The target is the CarD-like/TRCF RNAP-interacting domain-containing protein from Eubacteriales.

Target sequence: MFSIGSLIVYSGTGVCRVEAVGPPPFDPGSKVEYYTLIPLQSTGTIYVPVDTKVFMRPILSREAAQELIRRIPEIQQAQLEHLDYRMLAQRYRSFLDSHSCEDLVQLIKTAYTKSRANTRSGKKPSKVDQDFQKRAEFLLHDELSAALDIPFDEVGDYITQQVEQMKQTG

Starting nanobody (VHH), numbered sequentially along the chain: QLQLVESGGGLVQAGGSLRLSCTASGSATRMGWFRQGPGKEREFVAVINVANGNAYYVDSVKGRFTISRDNAKNTLYLQMNSLKSEDTAVYYCAALIDGKTIKVYWGKGTRVTVSS

Predicted complex (target, then binder):
């Protein structure tokens, strides 16, 4: 059971705040209790039964988020070259469906490297790579923004700065 | 992001009628009306299934209120007849997207005041 006021990762939506627990407003006589979830980076309100099978977990602690960032240079890209679009998308989706920030980083590094290689050879980045990279970046930045109390749109620069500082001290 | 714009609120005498409208910017599986009276929590009023037109009402408005929808205009209506002072509230349009969970988008509300 998640407490009111806590921040959680809710499936593929991203970070939500638990606003309430109880019958939903569209069925006030419901004997099923719902979480009322407010997404941090999107609109709308989500009502989900408290016993749902949909993935939910607390966000990373500040300390865990900082450790993840320190480990970014050590996370290896996946070797997904020469897959057809269907198989590639399936592999990227498995990274998203783990709901792990480390897998998000791996997806981002993989898609970025593949897009850069295309650009160097005079090709356009593939739409599959771009779409999944954008999705993974949104989810990662959403959670790190909440965990580190950094504005959502500043998370990318923060990560870059922290990783560069490690190179200078290492 | 689905946007909802309500209209049609106002001041009306008890026993009178009023029609609320709500225009939606996108698709939903159900649409409905909720209301929040002075000092009260938001309560369910009525909901309609977009696909089949089936409607459901809270008991206190059955027989007096009718929810309907114009699919071509993506517009939701609430016809309120035989209004009582207890119906005084801010009325909110809602669009519900049903699935394994339920996502609800809310309008900003339109005020209805029923005078005795």
């Amino acid at each position: 059971m998640f407490s009111i006021g806590s921040l959680i990762v809710y499936s593929g939506t991203g970070v939500c705040r638990v606003e309430a627990v109880g019958p939903p407003p569209f069925d006030p006589g419901s004997k099923v209790e719902y979480y009322t979830l407010i997404p941090l980076q999107s609109t709308g309100t989500i009502y989900v039964p408290v016993d749902t099978k949909v993935f939910m977990r607390p966000i990373l602690s500040r300390e865990a988020a900082q450790e993840l960032i320190r480990r970014i240079p050590e996370i290896q890209q996946a070797q997904l070259e020469h897959l057809d679009y269907r198989m590639l998308a399936q592999r990227y989706r498995s990274f998203l469906d783990s709901h792990s920030c480390e897998d998000l980083v791996q997806l981002i590094k993989t898609a970025y490297t593949k897009s850069r290689a295309n650009t160097r050879s005079g090709k356009k980045p593939s739409k599959v790579d771009q779409d999944f990279q954008k999705r993974a970046e949104f989810l990662l930045h959403d959670e790190l923004s909440a965990a580190l109390d950094i504005p959502f749109d500043e998370v990318g620069d923060y990560i870059t700065q922290q990783v560069e500082q490690m190179k200078q001290t290492g | 992001q689905l946007q909802l714009v309500e209209s049609g609120g106002g001041l009306v005498q008890a026993g009178g009628s009023l029609r609320l409208s709500c225009t939606a910017s996108g698709s939903a599986t159900r649409m409905g009306w909720f209301r929040q009276g002075p000092g009260k929590e938001r309560e369910f009023v009525a909901v309609i299934n977009v696909a089949n037109g089936n409607a459901y009402y809270v008991d206190s408005v059955k027989g007096r209120f009718t929810i309907s929808r114009d699919n071509a205009k993506n517009t939701l209506y609430l016809q309120m007849n035989s209004l009582k002072s207890e119906d005084t509230a801010v009325y909110y349009c809602a669009a519900l997207i049903d699935g394994k969970t339920i996502k609800v988008y809310w309008g900003k509300g339109t005020r209805v005041t029923v005078s005795s």

All structures and effects on binding described here come from computation, not from experiment.

The first mutation, V104L in the nanobody, is predicted to weaken binding severely. V104 makes a main-chain hydrogen bond with T45, in a strand of the target, while its side chain rests against the target's F26 and Y47. Leucine is just as hydrophobic, but it is longer and branches further from the backbone. The variant cannot be placed reliably on the target, so a poor steric fit is only an inference. The starting design remains the template, meaning the best design so far, on which the next variant is built.

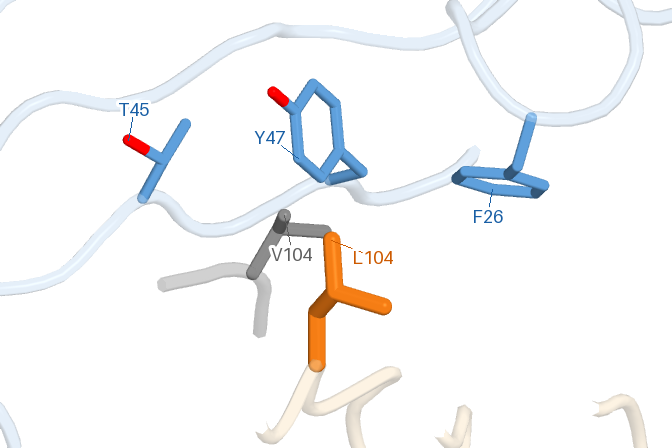
V104L is shown with target residues F26, T45 and Y47, with the old side chain in gray, the new one in orange and the target in blue. Throughout, dashed lines are the polar contacts of just the one model drawn; a bond that most other predictions lack is treated as absent in the text.

I102M leaves predicted binding about where it was. The binder's I102 leans on target F26 and pairs its backbone with that of target Y47, and methionine preserves both interactions. Next door, the binder's T101 shifts its nonpolar contact from target V48 to Y10. A flexible hydrophobic chain can apparently stand in for isoleucine, but it offers no advantage and the template keeps I102.

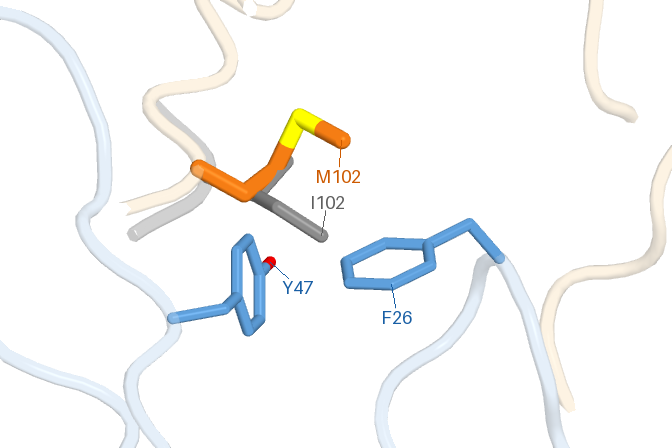
The I102M mutation appears beside target residues F26 and Y47.

With I102S, the design comes out far behind in the prediction. Serine is small and polar, and would offer the ring of target F26 little of the hydrocarbon surface that isoleucine provides. No dependable binding geometry emerges, so I can only suggest that the backbone pairing with target Y47 needs support from a nonpolar side chain.

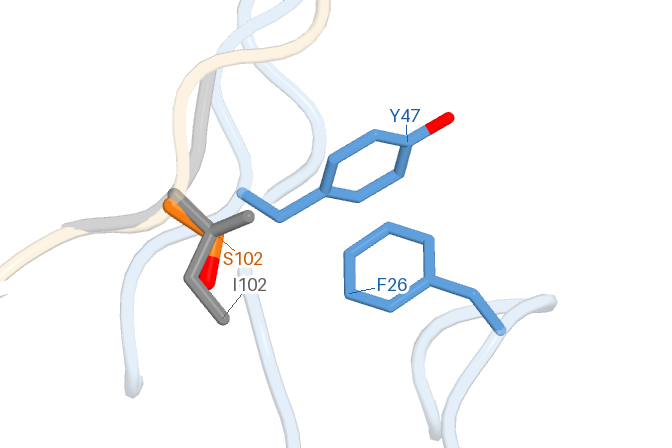
Target residues F26 and Y47 are drawn around I102S.

I102W is expected to hurt binding. Tryptophan has plenty of nonpolar surface to replace isoleucine's contact with target F26, yet the model finds no convincing arrangement for this complex. Hydrophobicity alone seems insufficient, perhaps because a broad, rigid indole is hard to accommodate while the backbone stays paired with target Y47.

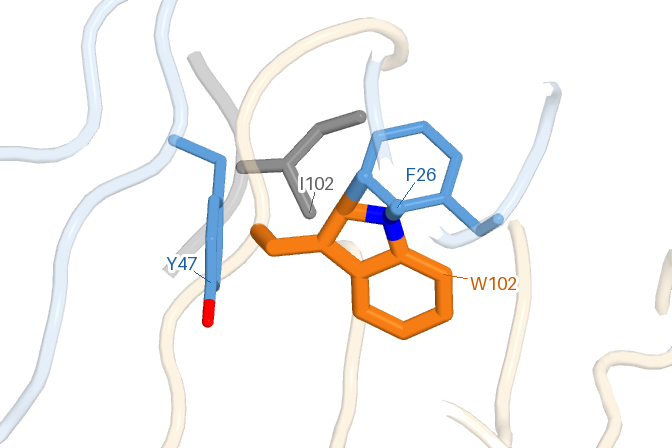
This view shows I102W with the target's F26 and Y47.

V104H is predicted to impair binding greatly. It puts a larger, polar ring where valine lies against the target's aromatic F26 and Y47, and the nanobody's position becomes too uncertain to read new contacts. Taken with the leucine variant, this suggests that the site prefers a compact side chain, and valine's beta branching may also favor the extended backbone that pairs with target T45.

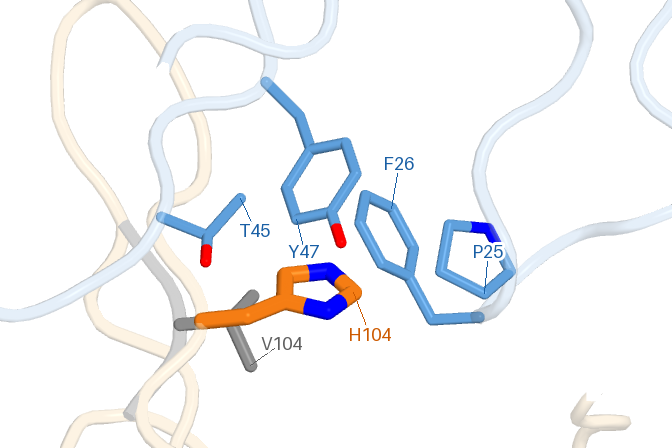
V104H, superimposed on the earlier design's pose, is shown with target residues P25, F26, T45 and Y47.

T101A is predicted to boost binding substantially. The binder's threonine hydrogen-bonds to target Y10 and touches target V48, whereas alanine keeps the V48 contact and gives up the hydrogen bond. The contacts alone do not explain the gain. One possibility is that threonine's branched side chain sits awkwardly here and costs more than its hydrogen bond returns. The T101A variant becomes the template.

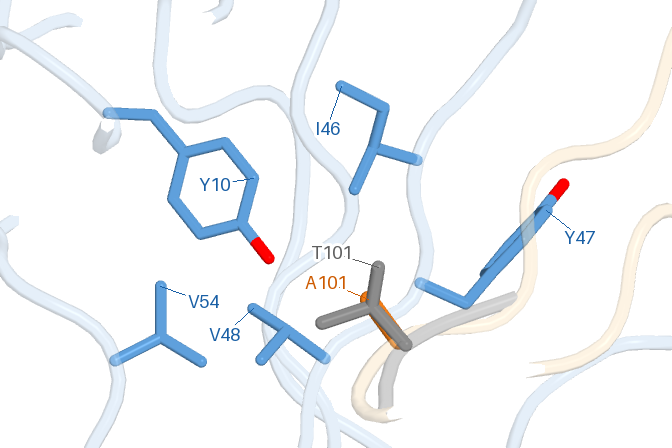
T101A is seen among target residues Y10, I46, Y47, V48 and V54.

On this template, I102L is expected to diminish binding sharply. Leucine retains the contact with target F26 and the main-chain bond to target Y47, and it even adds side-chain contact with Y47. However, the binder's L96 no longer reaches F26. Moving a single methyl group may disturb the way the nonpolar side chains gather around that ring, and I102 stays.

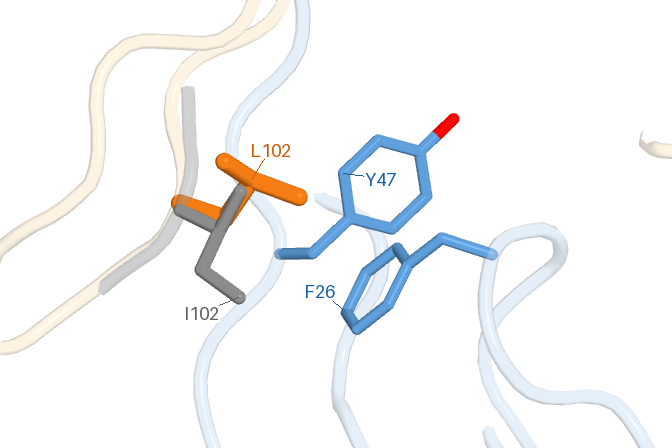
The close-up shows I102L next to target residues F26 and Y47.

A101D comes out ahead in the prediction. Where alanine touches only target V48, aspartate lies against the target's Y10, I46 and V48 and restores a hydrogen bond to Y10. A carboxylate is a good acceptor for a tyrosine hydroxyl, and aspartate carries it on a short chain with no beta branch, so it plausibly gains the polar interaction without threonine's difficulty of fit. D101 is carried forward in the new template.

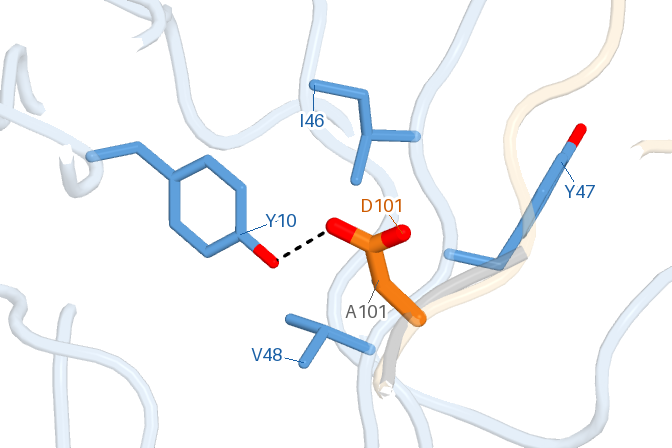
A101D is drawn with the target's Y10, I46, Y47 and V48.

K100Y makes no appreciable difference to predicted binding. The binder's lysine touches V54, in a loop of the target, and tyrosine does the same. Either an aliphatic stem or an aromatic ring seems able to supply this contact, with no evident need for the positive charge. The template retains K100.

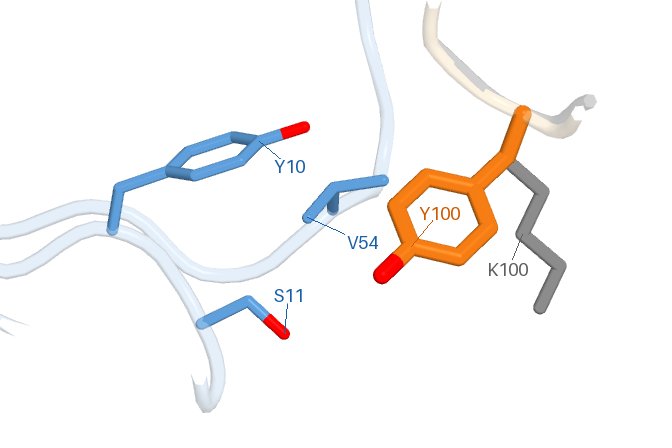
Target residues Y10, S11 and V54 accompany K100Y in this view.

D101F is predicted to weaken binding by a wide margin. Phenylalanine meets the same target residues as aspartate, Y10, I46 and V48, but cannot make the hydrogen bond to Y10. Elsewhere, the binder's Q1 gains contact with target T43, and its K103 reaches target G44 and bonds to the backbone of T43. These additions evidently do not compensate. Since alanine does well without the hydrogen bond, I suspect that the ring's bulk is part of the cost.

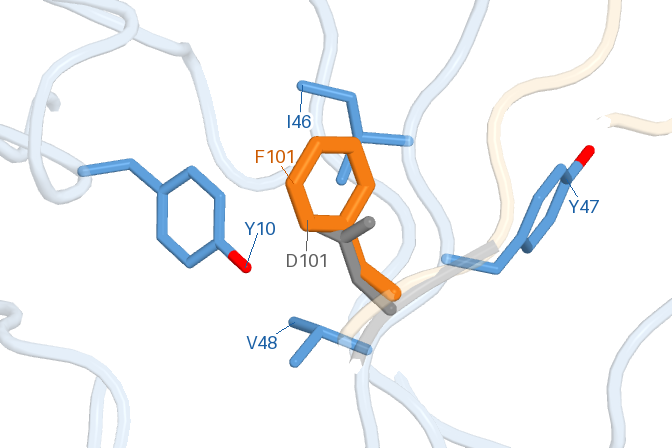
D101F is shown against target residues Y10, I46, Y47 and V48.

For L96F, the prediction is essentially level with the template. Both leucine and phenylalanine at this binder position touch target F26. Pairing two aromatic rings appears to add nothing over the aliphatic contact, so L96 is kept.

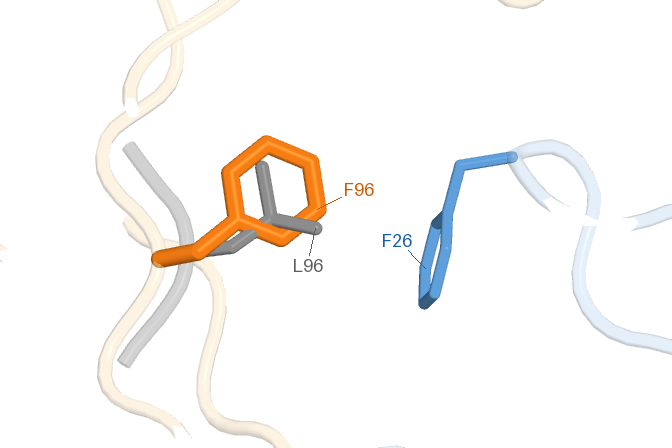
L96F appears with target residue F26.

I102D is expected to hurt binding badly. Isoleucine's contacts with target F26 and Y47 give way to a complex too poorly defined to interpret. The likely problem is that a carboxylate removes nonpolar surface and is costly to strip of water beside F26. The residue that suits binder position 101 is thus unsuitable one step along, which makes sense if the chain is extended and neighboring side chains face opposite ways.

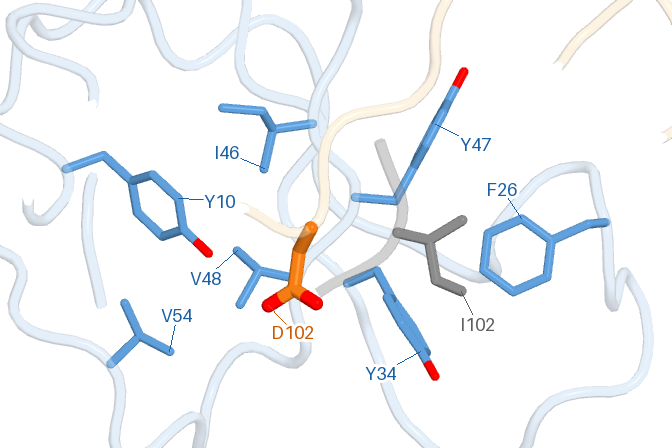
I102D is pictured with target residues Y10, F26, Y34, I46, Y47, V48 and V54.

The I102Y variant falls far behind the template in the prediction. Tyrosine keeps the backbone bond to target Y47, but its ring leaves F26 and lies against the target's P24, Y34 and Y47. The binder's F44 also loses F26, and its W106 loses a hydrogen bond to target T45. In return, binder V104 picks up F26 and binder Q1 bonds to the backbone of target T43. As with tryptophan, a large ring seems to fit poorly, here rearranging the surrounding interface at a net loss.

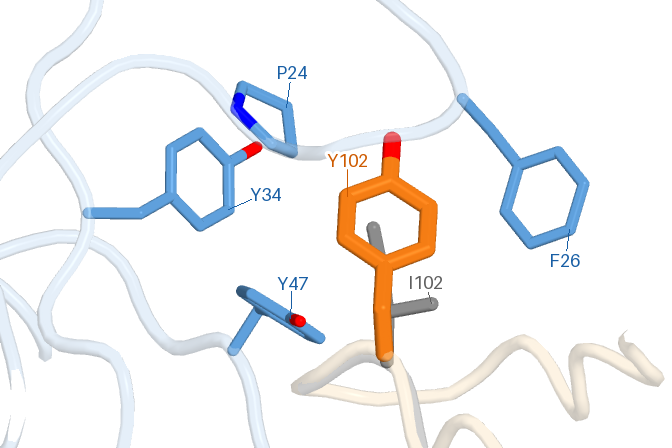
The target's P24, F26, Y34 and Y47 are displayed around I102Y.

I102L, now made on the template carrying D101, is predicted to impair binding. Leucine again holds target F26 and the backbone bond to target Y47 while adding contact with Y47, and this time both F44 and L96 of the binder lose touch with F26. Seeing L96 disengage on both templates supports the idea that isoleucine's shape lets its neighbors close around that ring.

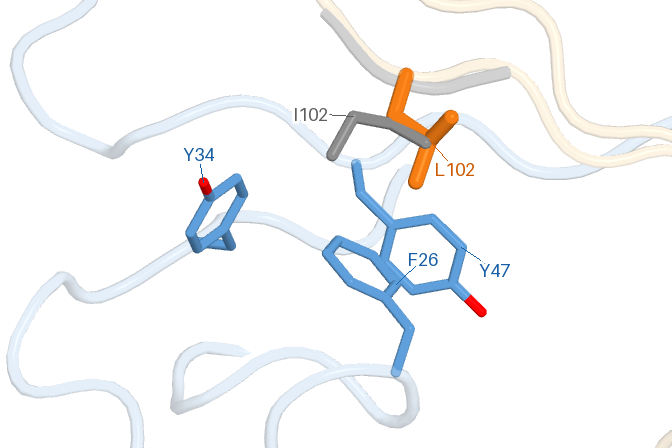
I102L is shown here with target residues F26, Y34 and Y47.

L96Y is predicted to diminish binding. Tyrosine touches target F26 just as leucine does, so the contacts give no explanation. Because phenylalanine is tolerated at this binder position, the hydroxyl is the natural suspect, perhaps sitting partly buried without a partner.

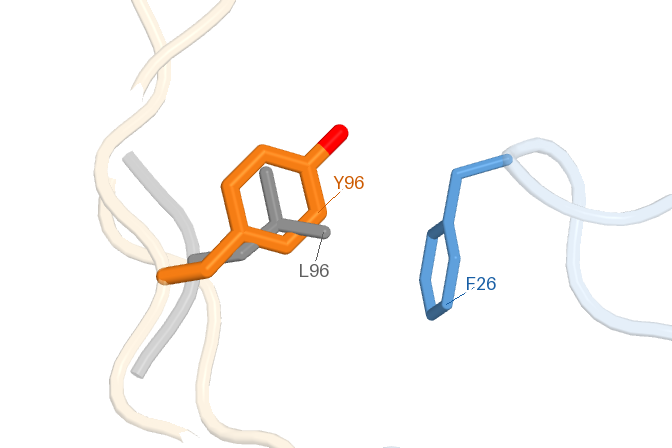
Target residue F26 is drawn alongside L96Y.

K103E comes out behind in the prediction. The binder's lysine lies along target I46, whereas glutamate only grazes T45 and I46. Lysine's longer hydrocarbon stem probably covers the isoleucine better, although the mutation also reverses the charge and the two effects cannot be separated. K103 stays.

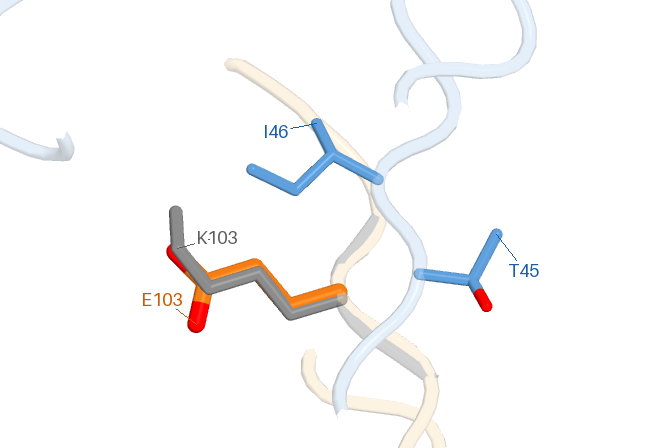
K103E is seen beside the target's T45 and I46.

The best design overall is the template carrying D101, which differs from the start only by T101D, reached by way of alanine. It is predicted to bind far better than the starting nanobody, with moderate confidence in the modelled interface.

Final nanobody sequence: QLQLVESGGGLVQAGGSLRLSCTASGSATRMGWFRQGPGKEREFVAVINVANGNAYYVDSVKGRFTISRDNAKNTLYLQMNSLKSEDTAVYYCAALIDGKDIKVYWGKGTRVTVSS

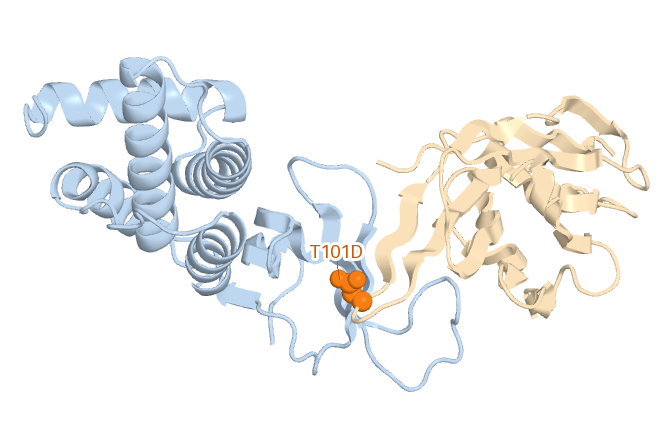
The whole final complex is shown with the target in pale blue, the binder in pale orange and the side chain changed by T101D as orange spheres.

Against this target, the predictions favor a binder that runs alongside the strand containing T45 and Y47 and gathers nonpolar side chains around the loop residue F26. Binder positions 102 and 104 supply the backbone hydrogen bonds to that strand and are very sensitive to side-chain shape. Position 102 does best with isoleucine, or about equally with methionine, while leucine, large aromatics, serine and aspartate are all disfavored. Position 104 prefers compact valine to leucine or histidine. At 101, the favored residue is aspartate, short and able to hydrogen-bond to target Y10 while touching I46 and V48. Alanine also improves on threonine there, and bulky phenylalanine is best avoided.

Around this core, the binder's F34, F44 and L96 join I102 in contacting target F26, and position 96 accepts leucine or phenylalanine more readily than tyrosine. Lysine is preferred to glutamate at 103, against target I46, while 100 takes lysine or tyrosine equally well. The binder's Q1, Y105 and W106 meet target T43, G44 and T45, though, like F34 and F44, they are not varied here. Extra contacts are no guarantee of stronger predicted binding, particularly when they come at the expense of the packing around target F26.